# Fitting a minibinder to a HicB-like antitoxin

How can a small helical protein cover a surface that mixes oily side chains with charged ones? Burying nonpolar groups is favorable, but polar groups stripped of water need new partners. That is the problem posed by this target, a HicB-like antitoxin domain-containing protein from Cytophagales. All structures and outcomes here come from computation rather than experiment.

Target sequence, possibly a single domain: MHEMKSRNYKVHITKQEDGGYMANIPSLQHCFSFGETIEEAIEHVKEALEGVLMVMEEKGLPIPDDNDVIEASITISESSSKNRLSNLVSA

Starting binder, 79 residues: DDEDLKFILADLLKKVGGEDKSAVAKFFEEFAEKLRKKIKKDEKEQIKIFRKLEKEFSKKFPGISFRFFSALFYFIFAV

In silico complex, binder last:
């Protein structure tokens, strides 16, 4: 009998110049996917993540968790710069 | 590492239910050869290659989800 454990990973969404969205997993460099909508991009990166985790398990590689990834935002009130991370914290 | 990529591909193919496994494996082997000659560590170039591969795969195998094979990209570029 094999128990399935839930793992939680943060997802970063980046709007693409061509109108789509990229989703990436910050705790797993190079784990990303794309969608025409934000929901689709999230669904696609979930599938990509499942593939990466499956290979890590099969090869006996350590699977990183997301607990050390901390998200924060900085607001800069001047026209000379914008911090893209400021949009990741929502209420 | 060619041997690591073959094992990764084999593991991913276990999740593909269907009779197209050998054709899918051939597709990625041919693409891996092209990647080896043009590999760049630049994230923007990795994204371009990923999108091109996804489009070509979806045209050739419309009933098979490409996204499980994103693990190949992860292991090619992460290590």
């Amino acid at each position: 009998m094999h128990e399935m454990k839930s793992r939680n990973y943060k997802v970063h969404i980046t709007k693409q110049e061509d109108g789509g969205y990229m989703a990436n997993i910050p705790s797993l460099q190079h784990c990303f996917s794309f969608g025409e909508t934000i929901e689709e991009a999230i669904e696609h990166v979930k599938e990509a993540l499942e593939g990466v985790l499956m290979v890590m398990e099969e090869k006996g590689l350590p699977i990183p968790d997301d607990n050390d990834v901390i998200e924060a935002s900085i607001t800069i009130s001047e026209s000379s710069s914008k911090n893209r991370l400021s949009n990741l914290v929502s209420a | 590492d060619d041997e690591d990529l073959k094992f990764i591909l084999a593991d991913l193919l276990k999740k593909v239910g269907g009779e197209d496994k050998s054709a899918v494996a051939k597709f990625f082997e041919e693409f891996a050869e092209k990647l080896r000659k043009k590999i760049k560590k630049d994230e923007k170039e990795q994204i371009k290659i990923f999108r091109k591969l996804e489009k070509e795969f979806s045209k050739k195998f419309p009933g098979i989800s490409f996204r499980f094979f994103s693990a190949l990209f992860y292991f090619i570029f992460a290590v």

Edits always refer to the binder. Each variant is made from, and compared with, the best design so far, called the reference.

## Binder helices 1, 3 and 4

Problem: The starting binder has no reliable docked position, so its residues have no known partners. What follows from D4E+F75G, which lengthens an acid in helix 1 and removes a ring from helix 4?

Solution: Predicted binding is unchanged and the placement stays uncertain. The start remains the reference.

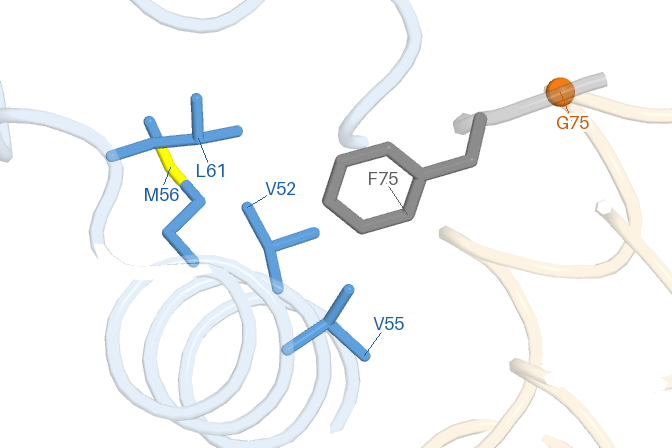
F75G near target V52, V55, M56 and L61, with the old side chain gray, the new one orange and target residues blue. These views use one predicted model apiece and draw its polar contacts as dashes; the description keeps to bonds found in a majority of the models.

Problem: R51H+F68L shortens a basic side chain in helix 3 and swaps a ring for leucine in helix 4. Does it matter?

Solution: The pair leaves predicted binding about level, again without a trustworthy pose.

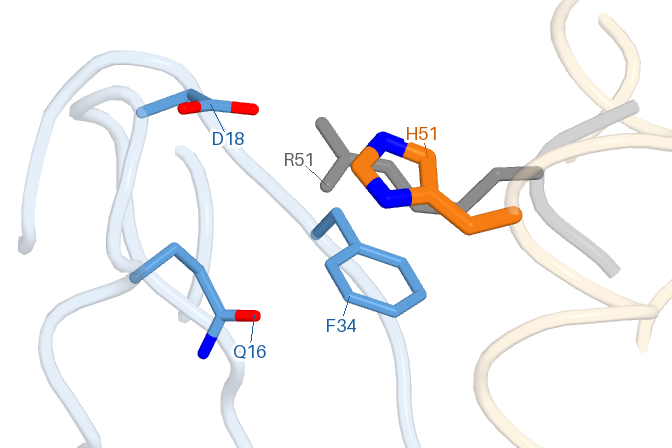
R51H with target Q16, D18 and F34.

Problem: What about F50W+Y74R, which enlarges a ring in helix 3 and adds a charge to helix 4?

Solution: Predicted binding is essentially the same, and the binder still does not settle.

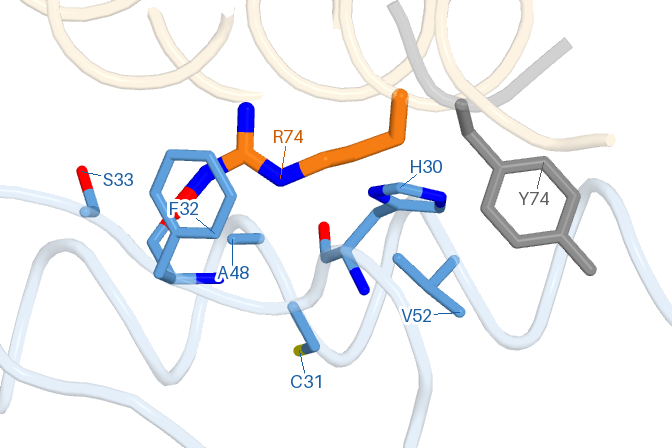
Y74R, with the old binder overlaid on the new pose, beside target H30, C31, F32, S33, A48 and V52.

Problem: Q46R+Y74F makes helix 3 more positive and removes a hydroxyl from helix 4. What happens?

Solution: No dependable pose emerges, and predicted binding is unchanged.

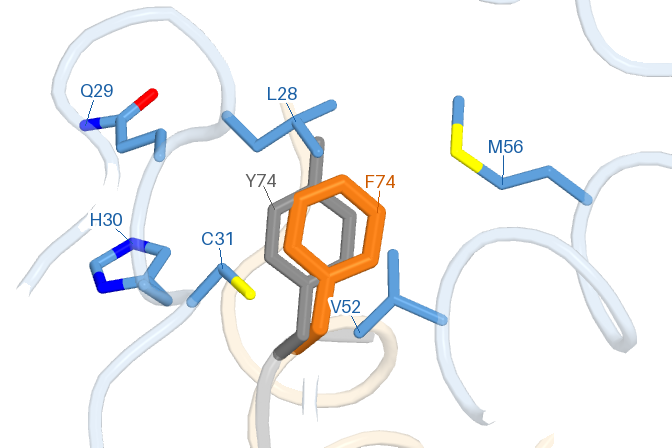
Y74F with target L28, Q29, H30, C31, V52 and M56.

Problem: S65H+A78Y puts rings in place of small residues in a loop and in helix 4. How does the bulk fare?

Solution: It makes little difference to predicted binding, and docking remains unresolved.

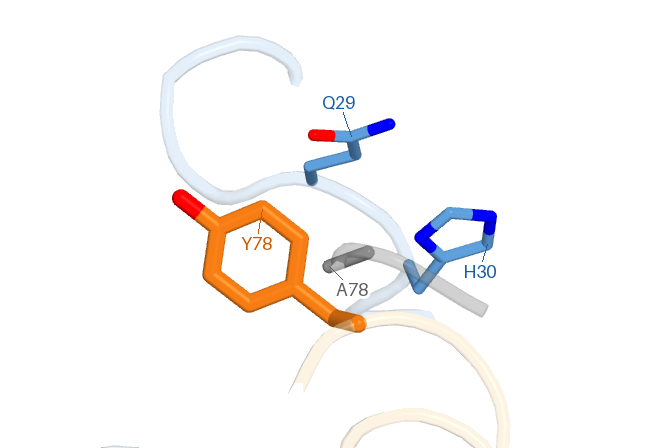
A78Y with target Q29 and H30.

Problem: What if S65Y+F77N adds a ring to that loop and takes one from helix 4?

Solution: Predicted binding holds steady, with the position still in doubt.

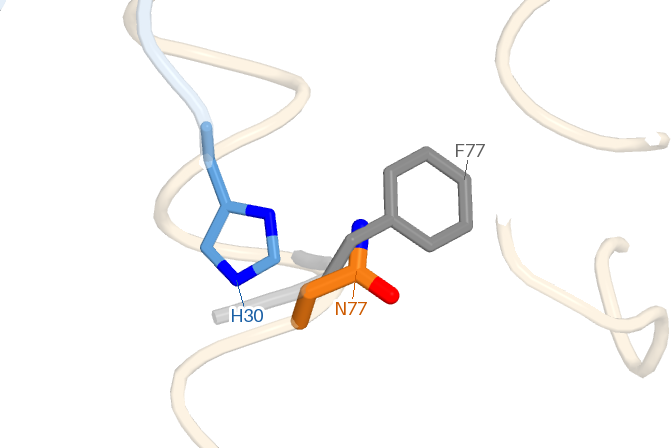
F77N with target H30.

Problem: K14F+F50A gives helix 1 a ring and trims one from helix 3. Is the effect any different?

Solution: Predicted binding is again unchanged. None of these edits is kept, and without a credible pose they say little about individual positions.

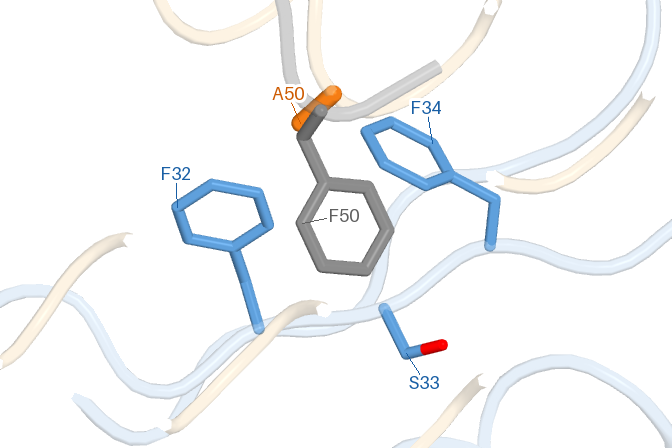
F50A with target F32, S33 and F34.

## The beginning and middle of helix 4

Problem: R67K+S70H keeps a positive charge and replaces a small hydroxyl with an imidazole ring. Neither old residue has an established partner. What do you expect?

Solution: The pair is predicted to boost binding and becomes the reference. A defined pose appears, with binder K67 against target E50. Binder H70 rests on target S33 and A48 and hydrogen bonds to the backbone of target F32. Histidine can both fill space and satisfy a strand's polar backbone, which may anchor the helix, although neither edit is tested alone.

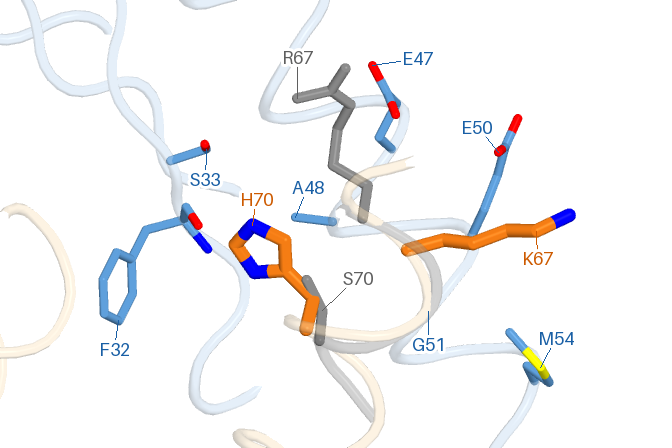
R67K+S70H, with the old binder overlaid on the new pose, beside target F32, S33, E47, A48, E50, G51 and M54.

Problem: Binder F66 lies against target H44 and E47, its backbone hydrogen bonded to E47, while binder F73 contacts target H30 and F32. What does F66L+F73Y do?

Solution: Predicted binding is greatly improved, and both edits carry forward. The new residues keep the same partners, and binder H70 even loses its bond to target F32, so the contacts do not explain the gain. Leucine may fit more comfortably, or tyrosine may suit a partly exposed edge.

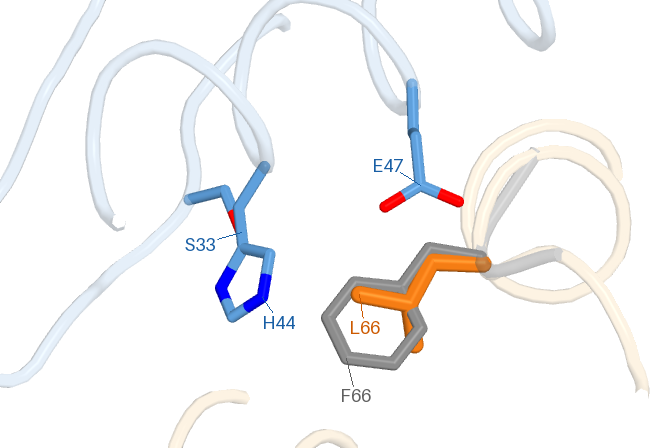
F66L with target S33, H44 and E47.

## Helix 3 and nearby positions

Problem: Binder E54 hydrogen bonds to target S33, binder S58 has no lasting partner, and binder F75 leans on target V55 and K59. How does E54V+S58K+F75N fare?

Solution: This variant is predicted to boost binding and takes over as the reference. Binder V54 makes no consistent contact, N75 only grazes the old partners, and K58 hydrogen bonds to target H44. Binder F7 now meets target M54, V55 and E58, while binder D11 is no longer close to the like charge of target E58. Binder S65 loses a bond to target E47, and binder K67 leaves target M54. The new packing and reduced repulsion plausibly outweigh these losses, but no single edit can be credited.

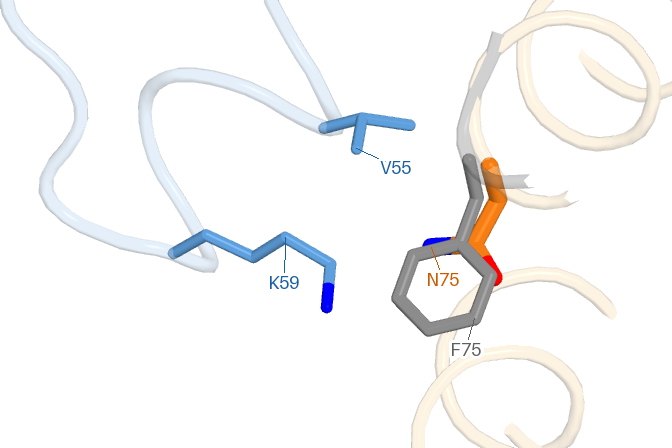
F75N with target V55 and K59.

Problem: Binder R51 forms a salt bridge with target D18 and lies on target F34. Binder K58 bonds to target H44, and binder F68 brushes target M54. What comes of R51Y+K58E+F68L?

Solution: Predicted binding is sharply reduced, so the reference stands. Binder Y51 contacts target S33 and F34, and binder L68 contacts target M54, but the salt bridge is gone and binder E58 has no partner. Binder L66 and H70 also lose hydrogen bonds. Giving up two positive charges beside an acid-rich surface is a likely cause.

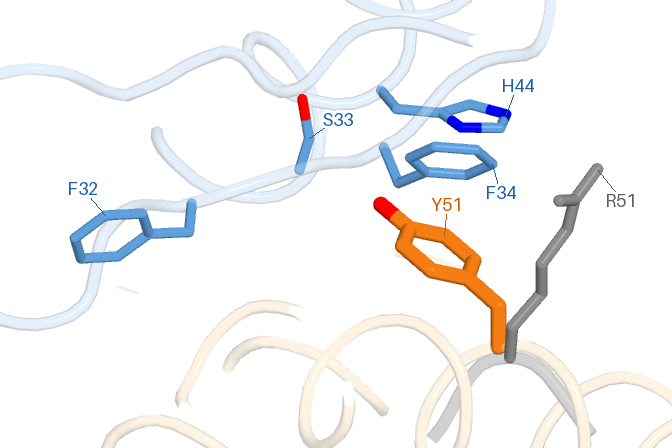
R51Y, with the old binder overlaid on the new pose, beside target F32, S33, F34 and H44.

Problem: Binder E3 makes no regular contact, and binder R51 engages target D18 and F34. What is the effect of E3P+R51K?

Solution: Predicted binding is about unchanged, and the edits are not kept. Binder P3 stays clear of the target, while K51 preserves both interactions. Lysine apparently can supply the same long chain and positive tip.

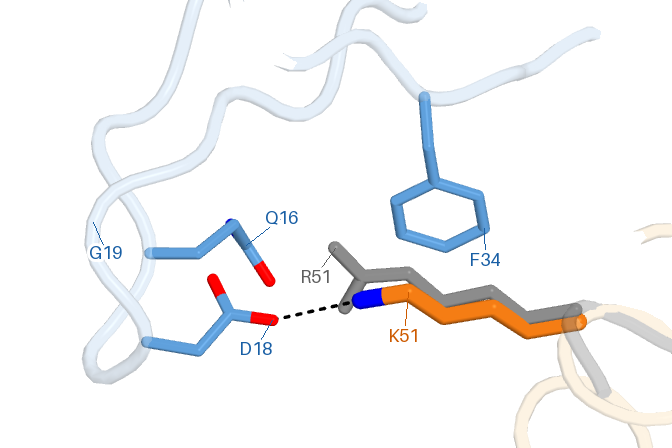
R51K with target Q16, D18, G19 and F34.

Problem: R51K+F77I repeats that swap beside target D18 and F34 and replaces a ring that skims target H30. What now?

Solution: The combination is predicted to diminish binding and is dropped. Binder K51 retains its partners and I77 presses on target H30, but helix 1 changes its grip. Binder K15 gains a salt bridge to target E58, yet binder D4 loses its bridge to target K59, binder F7 leaves target M54 and V55, and binder D11 nears target E58. Since R51K was tolerated before, F77I is the likelier cause, though it is not isolated.

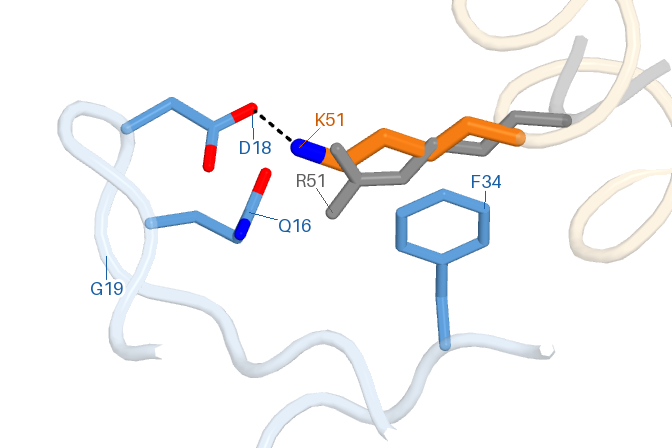
R51K with target Q16, D18, G19 and F34.

## Helix 1 and the far half of helix 4

Problem: Binder D11 touches target M54, binder Y73 lies on target H30 and F32, and binder V79 meets target K59. How does D11L+Y73I+V79M perform?

Solution: It is predicted to diminish binding severely and is set aside. Binder L11 still touches target M54, but I73 loses both partners and M79 hardly reaches target K59. Binder F7 also slips off target M54 and V55. Both phenylalanine and tyrosine at 73 reach the target's rings, so the shorter, branched isoleucine may be part of the trouble.

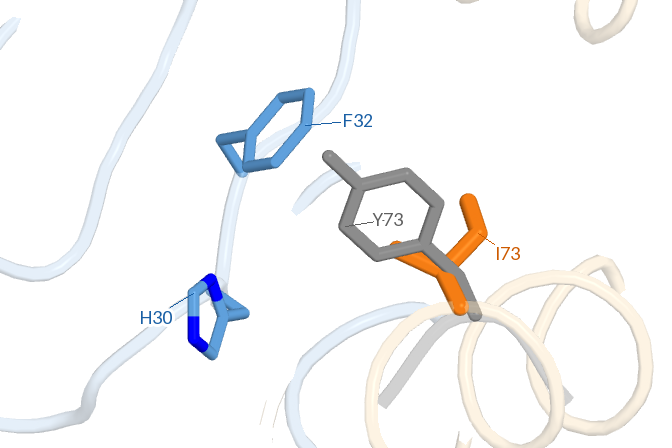
Y73I with target H30 and F32.

Problem: Binder F7 covers target M54, V55 and E58, and binder A71 sits against target G51. What happens with F7I+A71W?

Solution: Predicted binding is much reduced, leaving the reference in place. Binder W71 contacts target M54 and V55 and hydrogen bonds to target E58, but binder I7 disengages. The bridge from binder D4 to target K59 disappears, as does the contact between binder I47 and target F32. Alanine allows a close approach to glycine, whereas tryptophan probably crowds helix 1 aside.

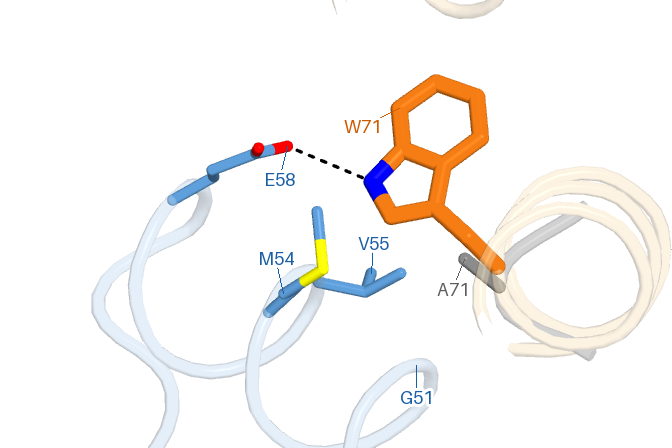
A71W with target G51, M54, V55 and E58.

Problem: Binder K58 bonds to target H44, and binder N75 lightly touches target V55 and K59. What does K58H+N75P bring?

Solution: Predicted binding falls steeply, and the variant is discarded. Binder H58 loses the hydrogen bond, while binder P75 contacts target V55 and binder F7 no longer does. Proline lacks the amide hydrogen a helix needs and may distort helix 4, so the blame cannot be placed on position 58 alone.

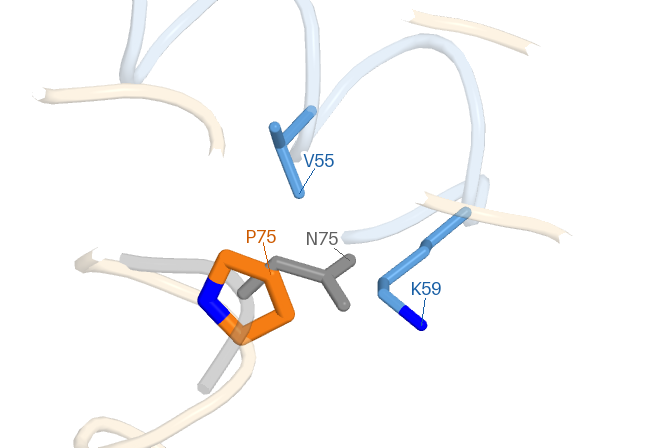
N75P with target V55 and K59.

## The whole interface

The best design carries R67K+S70H, F66L+F73Y and E54V+S58K+F75N. Its modelled interface is confident, and its predicted binding is greatly improved over the start.

Final sequence: DDEDLKFILADLLKKVGGEDKSAVAKFFEEFAEKLRKKIKKDEKEQIKIFRKLVKEFKKKFPGISLKFFHALYYNIFAV

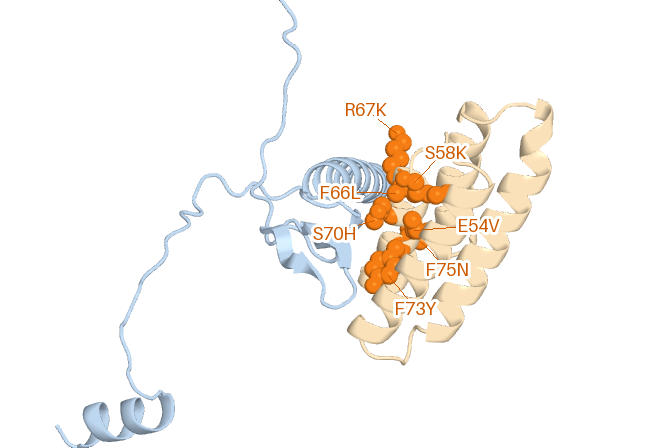
The final complex, with the target pale blue, the binder pale orange and side chains that differ from the start as orange spheres.

The predictions favor a central helix 4 with leucine at 66 against target H44 and E47, lysine at 67 beside target E47 and E50, and histidine at 70 bonding to target S33 and the F32 backbone. They favor a small residue at binder 71, opposite target G51, and a ring at binder 73, over target H30 and F32.

Around this core, binder F7 and Y74 cover the target's nonpolar patch of V52, M54, V55 and M56, while binder I47 and F50 cover target F32. Polar support comes from arginine or lysine at binder 51 facing target D18, binder K58 facing target H44, and binder D4 facing target K59.

Since edits came in groups, the cautions are inferences. The predictions argue against removing the positive charges at binder 51 and 58, replacing the rings at 7, 73 or 77 with isoleucine, adding bulk at 71, or placing proline inside helix 4.